# Editing an antibody Fv against an ArsR/SmtB family transcription factor

The target was an ArsR/SmtB family transcription factor from Pseudomonadota, possibly a single domain of the protein. Its site combined a mostly helical stretch from Cys27 to His43, the strand residues Lys74 and Tyr76, and a helical patch around Leu91, His92 and Cys96.Target sequence: MNLEQQAQTVSDLLKTLGNPTRLLILCILAERGEMCVTHLHAHLPTSLSQPALSQHLAKMRSEGILTHRQDTQKMYYKISDDKTLRLMQALHDIFCANHGENDEHTNH

Starting Fv: VH: EVQLVESGGGLVQPGGSLRLSCAASGFTFSSYRMSWVRQAPGKGLEWVASIFVFLGLTDYADSVKGRFTISADTSKNTAYLQMNSLRAEDTAVYYCARVEPGNMGLGLWGQGTLVTVSS VL: DIQMTQSPSSLSASVGDRVTITCRASQDIDRFLAWYQQKPGKAPKLLIYSASTLQSGVPSRFSGSGSGTDFTLTISSLQPEDFATYYCQQNVLFPWTFGQGTKVEIK

This is the structural model for those sequences.
Amino acid sequence: MNLEQQAQTVSDLLKTLGNPTRLLILCILAERGEMCVTHLHAHLPTSLSQPALSQHLAKMRSEGILTHRQDTQKMYYKISDDKTLRLMQALHDIFCANHGENDEHTNH
Amino acid sequence: EVQLVESGGGLVQPGGSLRLSCAASGFTFSSYRMSWVRQAPGKGLEWVASIFVFLGLTDYADSVKGRFTISADTSKNTAYLQMNSLRAEDTAVYYCARVEPGNMGLGLWGQGTLVTVSS
Amino acid sequence: DIQMTQSPSSLSASVGDRVTITCRASQDIDRFLAWYQQKPGKAPKLLIYSASTLQSGVPSRFSGSGSGTDFTLTISSLQPEDFATYYCQQNVLFPWTFGQGTKVEIK
Repeated sequence: MNLEQQAQTVSDLLKTLGNPTRLLILCILAERGEMCVTHLHAHLPTSLSQPALSQHLAKMRSEGILTHRQDTQKMYYKISDDKTLRLMQALHDIFCANHGENDEHTNH
Repeated sequence: EVQLVESGGGLVQPGGSLRLSCAASGFTFSSYRMSWVRQAPGKGLEWVASIFVFLGLTDYADSVKGRFTISADTSKNTAYLQMNSLRAEDTAVYYCARVEPGNMGLGLWGQGTLVTVSS
Repeated sequence: DIQMTQSPSSLSASVGDRVTITCRASQDIDRFLAWYQQKPGKAPKLLIYSASTLQSGVPSRFSGSGSGTDFTLTISSLQPEDFATYYCQQNVLFPWTFGQGTKVEIK
């Protein structure tokens, strides 16, 4: 894969992650693992409709970020993309791991 | 090594305020959801509030919503429960607990701090 | 809100007995059910998470089963240190809710 194709692939992933709602969904699934849509929806802001949630889930599934399975009348989702999971872990570590960092540290 | 230590409990009059602290040690505090659970004398367990520290997402039991505020200070590895407009029914031992990722069980508990709301 | 109903409220048993405690949720909680043990004057201790998975360090005489709405905690051979109060808890939806507790007493 040449550098231009790699840049496009990474850009597409970042565009998908660059949505607050999709980022929230991914954070919840990273913390809780696999969830059915009804329970996942209950964890999200009440302003998000279930059709809107389904559209976000469908987009991320079509891009290989999420996988789903059906069990009887329930549809379950989880993160299936290793790159996405590793990015979520890195974001978690960077923004939630404040060990030793301070805002006053300035170097010339 | 891995522990939670609550503090800030005491006797307070109805309508008063207290702030509870939960000091964490031995683990990466910012990676977890933290929760407060209370137990009135001779009664069962009641979930009060939780915070997912990473995103600052908070949730409250209906009985405390609007009166209690959960917060976290990652620089001090400490969670807080600000309790305002206290009522007699808020009298309880207050435990802080760490929520285990994935399974969501309360896998680590402090020893609790007693809050007594009495005239 | 999801109500969790435990049965029985209390029981008396002898060392070596098989003890069964049930917990029923007012709606489907999938596998998001935990069991806790609490001794007088102490904080609760997680025994089982995800309905059936033993927490590290918990003796194998404890087991959990169920999914959906009906759940069971079993102690296969009761030991002296198992006399305590047991709570179930759903952690699928806020507000998280506990059962009212089951006190297991020595006969």

All structures and outcomes here came from computation, and none was measured. Numbering runs sequentially along each chain. H: and L: mark the binder's heavy and light chains, and unprefixed residues belong to the target.

In the starting model, H:Arg33 formed a salt bridge with Glu31, which also contacted H:Phe52, H:Gly102 and H:Met104. H:Phe54 lay against Leu91 and His92, while the light chain reached Arg32, His39, Ala42, His43, Lys74 and Tyr76. Each step edited the best design so far, called the parent.

## Step 1: H:F54M/L:L93N

The H:F54M/L:L93N pair sharply worsened predicted binding. In the parent, H:Phe54 in CDR-H2 rested on Leu91 and His92, and L:Leu93 in CDR-L3 on His39 and Ala42. The variant could not be placed reliably. Trading a ring for a flexible chain and a leucine for a polar amide may have weakened both patches, but the edits could not be separated. Both were discarded.

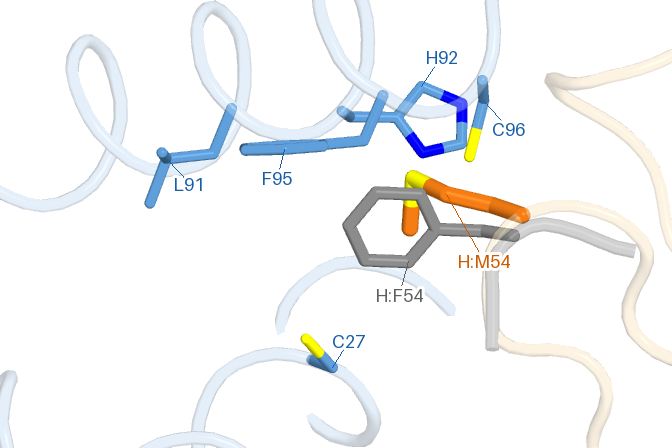
H:F54M laid onto the parent's pose near Leu91, His92 and Cys96, with the old side chain gray, the new one orange and target residues blue. Dashes in these pictures mark polar contacts in a single prediction; a bond that most other predictions lack is treated as absent in the text.

## Step 2: H:S31K/L:F94Y

For H:S31K/L:F94Y, the computed verdict was neutral. H:Ser31 in CDR-H1 had grazed His92, and the lysine found no lasting partner. In CDR-L3, L:Tyr94 packed against His43, which the phenylalanine had only brushed. As the pose moved, H:Phe54 gained contacts with Gln89 and His92 but left Leu91, H:Ser30 left Cys96, and L:Leu93 left His39. Gains and losses apparently cancelled, and the parent stayed.

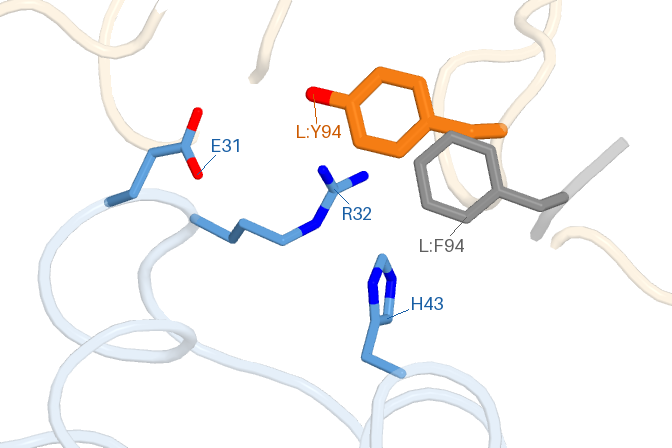
L:F94Y shown with Glu31, Arg32 and His43.

## Step 3: H:F54L/L:F32E

The H:F54L/L:F32E variant was predicted to engage the target less strongly than the parent. It yielded no dependable pose. Leucine offered less surface than H:Phe54 had presented to Leu91 and His92. In CDR-L1, glutamate replaced a ring lying loosely beside Arg32 and Glu34, where it might have attracted the first but repelled the second. Either edit could have been responsible, and neither was kept.

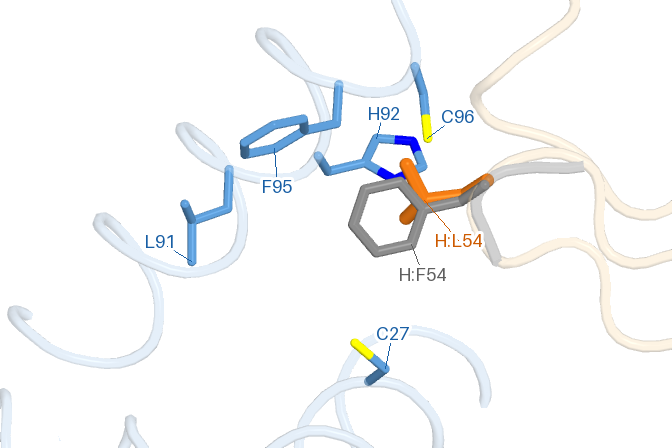
H:F54L laid onto the parent's pose near Leu91, His92 and Cys96.

## Step 4: H:F52Y/H:V53I

With H:F52Y/H:V53I applied, modelled binding was enhanced. In CDR-H2, H:Tyr52 packed on Glu31 just as the phenylalanine had, and position 53 made no stable target contact before or after. The pose shifted, bringing H:Arg33 close to the like-charged Arg32. These contacts did not explain the gain. Both edits entered the new parent.

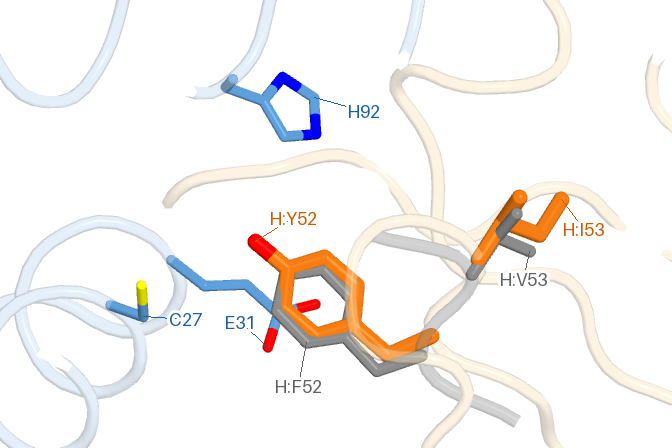
H:F52Y/H:V53I shown with Cys27, Glu31 and His92.

## Step 5: L:D30S

Predicted binding deteriorated steeply with L:D30S. L:Asp30 in CDR-L1 only skimmed His39 and Tyr76 in this parent, although it had hydrogen-bonded to Tyr76 in the starting model. With the shorter, uncharged serine, no credible pose emerged. The carboxylate seemed to matter more than its light contacts suggested, and it was retained.

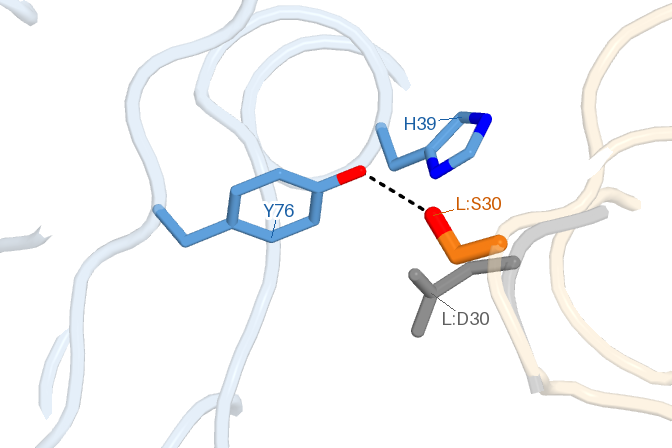
L:D30S shown with His39 and Tyr76.

## Step 6: H:G102N/L:I29V

The H:G102N/L:I29V pair improved predicted binding. In CDR-H3, H:Asn102 preserved the glycine's backbone-to-backbone hydrogen bond with Glu31 and added a bond to the backbone of Gly33. An amide suits such exposed loop backbone because it can pair with it without introducing charge. L:Val29 in CDR-L1 grazed His39, as the isoleucine had. The new bond was a plausible cause, but neither edit was tested alone. Both were carried forward.

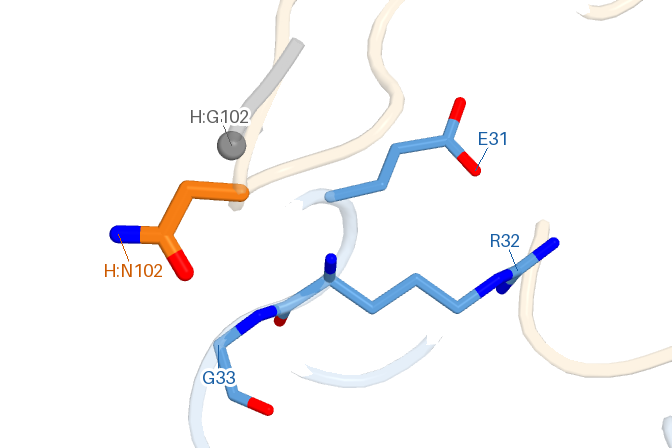
H:G102N shown with Glu31, Arg32 and Gly33.

## Step 7: H:F27T/H:F54L

H:F27T/H:F54L came out as a predicted loss. Position 27 in CDR-H1 had no steady contact with the target in either form. H:Phe54 had spanned Cys27 and His92, whereas the leucine held only His92, through packing and a backbone hydrogen bond. The pose shifted, and H:Ser30 lost its own backbone bond to His92. Reduced coverage may have contributed, as might a change in CDR-H1's shape. The parent was unchanged.

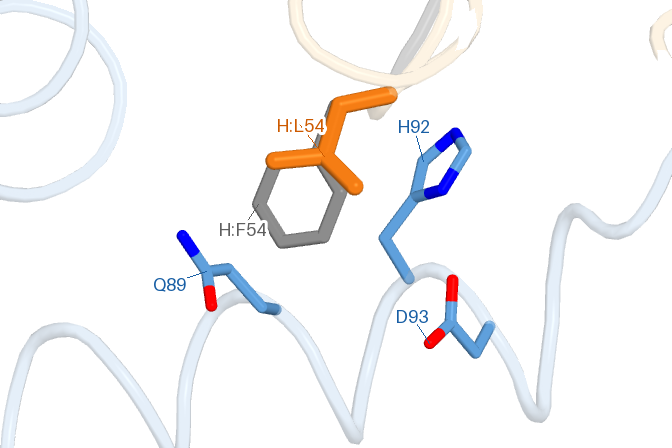
H:F54L near Gln89, His92 and Asp93, with the parent laid onto the new pose.

## Step 8: H:F54K/L:L93E

The H:F54K/L:L93E variant was expected to bind far less strongly than the parent. Charged side chains replaced the ring on Cys27 and His92 and the leucine on His39, and the model settled on no convincing placement. Burying charges at these packing sites would probably have been costly, although the blame could not be divided. Both edits were dropped.

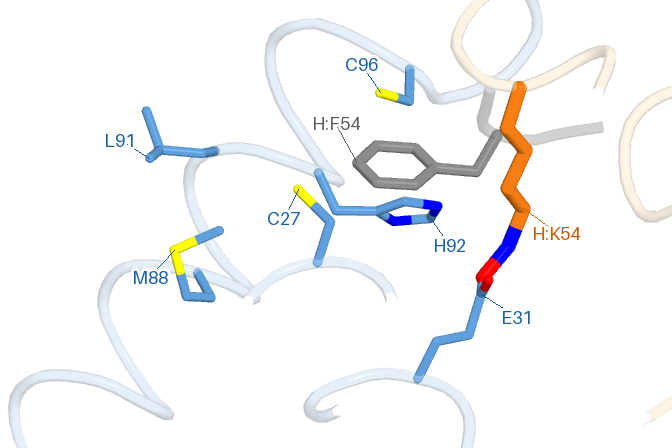
H:F54K shown with Cys27, Leu91, His92 and Cys96.

## Step 9: L:F32W

With L:F32W applied, computed binding strengthened. The phenylalanine had made only glancing contact with Arg32, Glu34 and Met35, while the tryptophan packed on Arg32 and Met35. Its broader ring probably filled the space better, and an indole suits both arginine and methionine neighbours. In the shifted pose, H:Asn102 also packed on Arg32, and H:Arg33 moved away from that like charge. L:Arg31 gave up its hydrogen bonds to the Arg32 and Glu34 backbone. This variant became the parent.

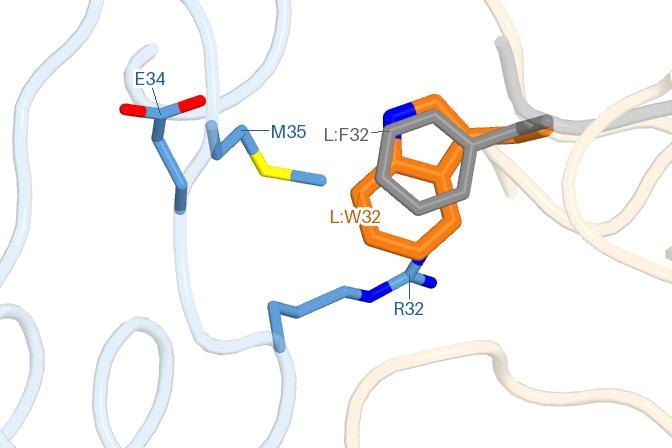
L:F32W shown with Arg32, Glu34 and Met35.

## Step 10: H:S31R

Predicted binding held steady with H:S31R. Where the serine had brushed His92, the arginine packed against it and formed a salt bridge with Asp93. The cost of desolvating and ordering a long side chain may have offset these contacts. The edit was not adopted.

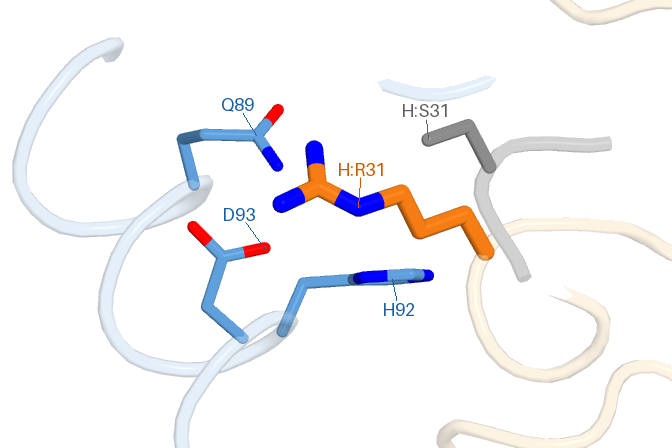
H:S31R shown with Gln89, His92 and Asp93.

## Step 11: L:D30L

The L:D30L edit greatly worsened predicted binding. In this parent, L:Asp30 formed a salt bridge with Lys74 and both hydrogen-bonded to and packed on Tyr76. Leucine was similar in size but could supply neither polar interaction, which may explain why no reliable pose was found. Aspartate stayed.

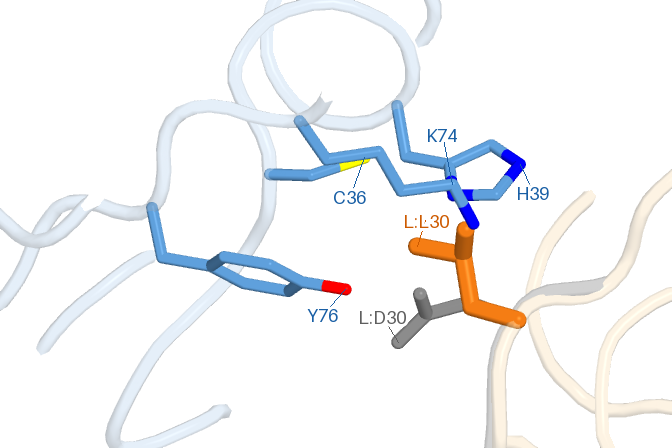
L:D30L laid onto the parent's pose near His39, Lys74 and Tyr76.

## Step 12: L:D30N

For L:D30N, the computed verdict was a large loss. Asparagine retained the aspartate's shape and could in principle still bond to Tyr76, but it could not form the Lys74 salt bridge. The pose was again uncertain. Together with serine and leucine, this pointed to negative charge as the likely requirement. The edit was discarded.

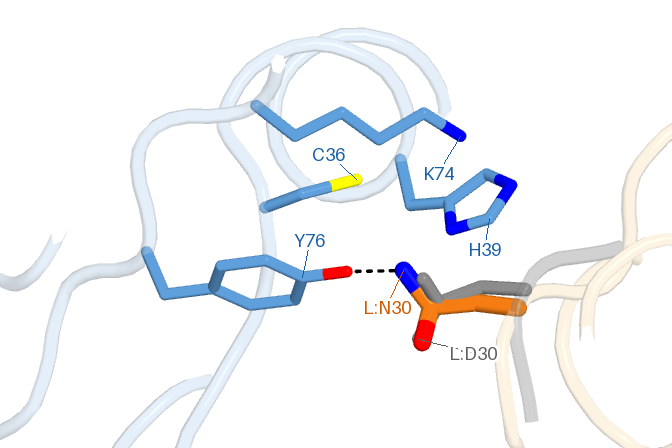
L:D30N shown with His39, Lys74 and Tyr76.

## Step 13: H:R33Y

The H:R33Y variant was predicted to engage the target much more weakly than the parent. H:Arg33 in CDR-H1 had formed a salt bridge with Glu31, which the neutral tyrosine scarcely reached. With several binder residues gathered around this glutamate, its charge probably needed a positive partner. Arginine was retained.

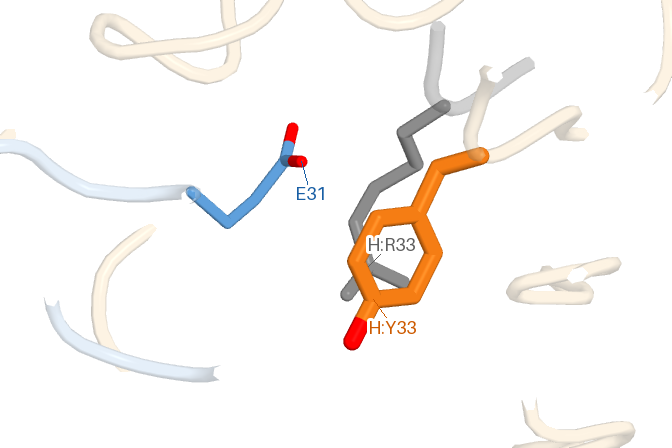
H:R33Y shown with Glu31.

## Step 14: H:F54L/L:L93I

With H:F54L/L:L93I applied, modelled binding was reduced. H:Phe54 had covered Leu91, His92 and Cys96, but the leucine reached only His92. L:Ile93 kept His39 and lost Ala42, and L:Trp32 came away from Met35. Both edits preserved hydrophobicity, so poorer fit was the likely explanation. Neither was kept.

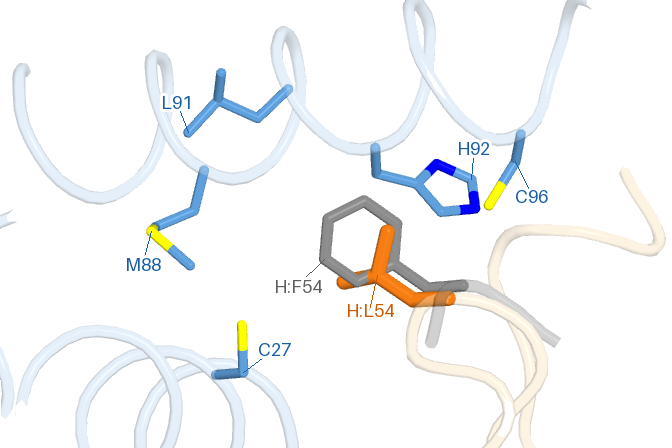
H:F54L shown with Leu91, His92 and Cys96.

## Step 15: H:S30Y/H:N102H

Predicted binding was about level with the parent after H:S30Y/H:N102H. In CDR-H1, H:Tyr30 lost the serine's backbone hydrogen bond to His92 and merely grazed Asp93. H:His102 kept the backbone pairing with Glu31 and the packing on Arg32. It exchanged the Gly33 hydrogen bond for another to the Glu31 backbone, while packing on Gly33. The edits may have offset each other or both been harmless. The parent stayed.

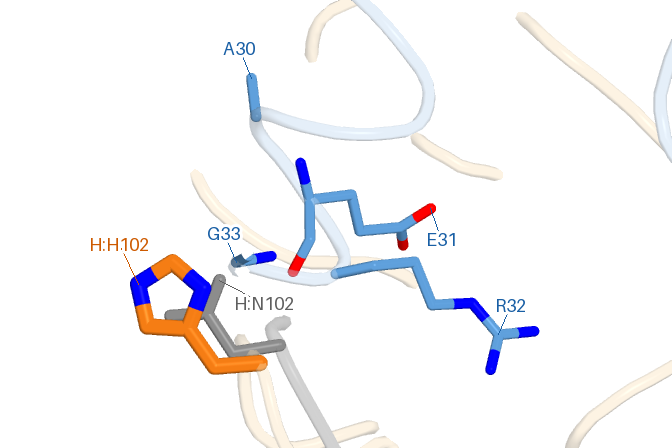
H:N102H shown with Glu31, Arg32 and Gly33.

## The resulting design

The best design came from step 9 and carried H:F52Y/H:V53I/H:G102N/L:I29V/L:F32W. It was predicted to bind far better than the start, with moderate confidence in the modelled interface.

Final Fv: VH: EVQLVESGGGLVQPGGSLRLSCAASGFTFSSYRMSWVRQAPGKGLEWVASIYIFLGLTDYADSVKGRFTISADTSKNTAYLQMNSLRAEDTAVYYCARVEPNNMGLGLWGQGTLVTVSS VL: DIQMTQSPSSLSASVGDRVTITCRASQDVDRWLAWYQQKPGKAPKLLIYSASTLQSGVPSRFSGSGSGTDFTLTISSLQPEDFATYYCQQNVLFPWTFGQGTKVEIK

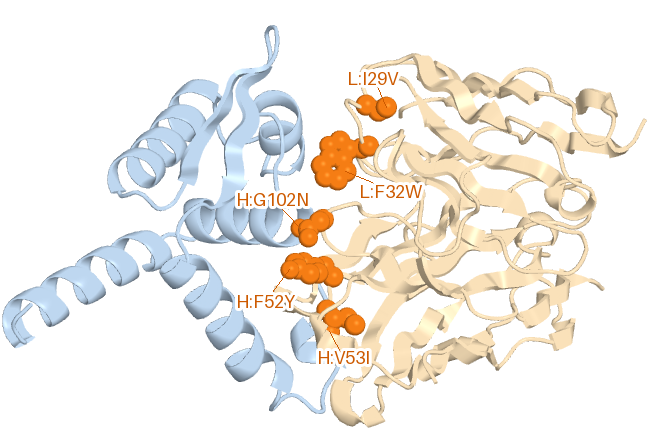
The final complex, with the target pale blue, the binder pale orange and side chains that differ from the start as orange spheres.

## What the target wants from a binder

The predictions favored a positive charge at H:33 for Glu31 and a negative charge at L:30 for Lys74 and Tyr76. Every uncharged replacement tried at these positions brought a large predicted loss.

They also favored a broad aromatic at L:32, with tryptophan covering Arg32 and Met35. H:Phe54 on the Leu91, His92 and Cys96 patch and L:Leu93 on His39 and Ala42 looked worth preserving, although neither was edited alone. H:Tyr52 against Glu31 and a hydrogen-bonding side chain at H:102 belonged to improving pairs, so their individual value remained uncertain.

The changes to avoid were neutralizing either charged anchor, removing the H:54 ring, and placing polar or charged groups on the packing sites. Longer basic side chains at H:31 offered no predicted advantage, even with a new salt bridge.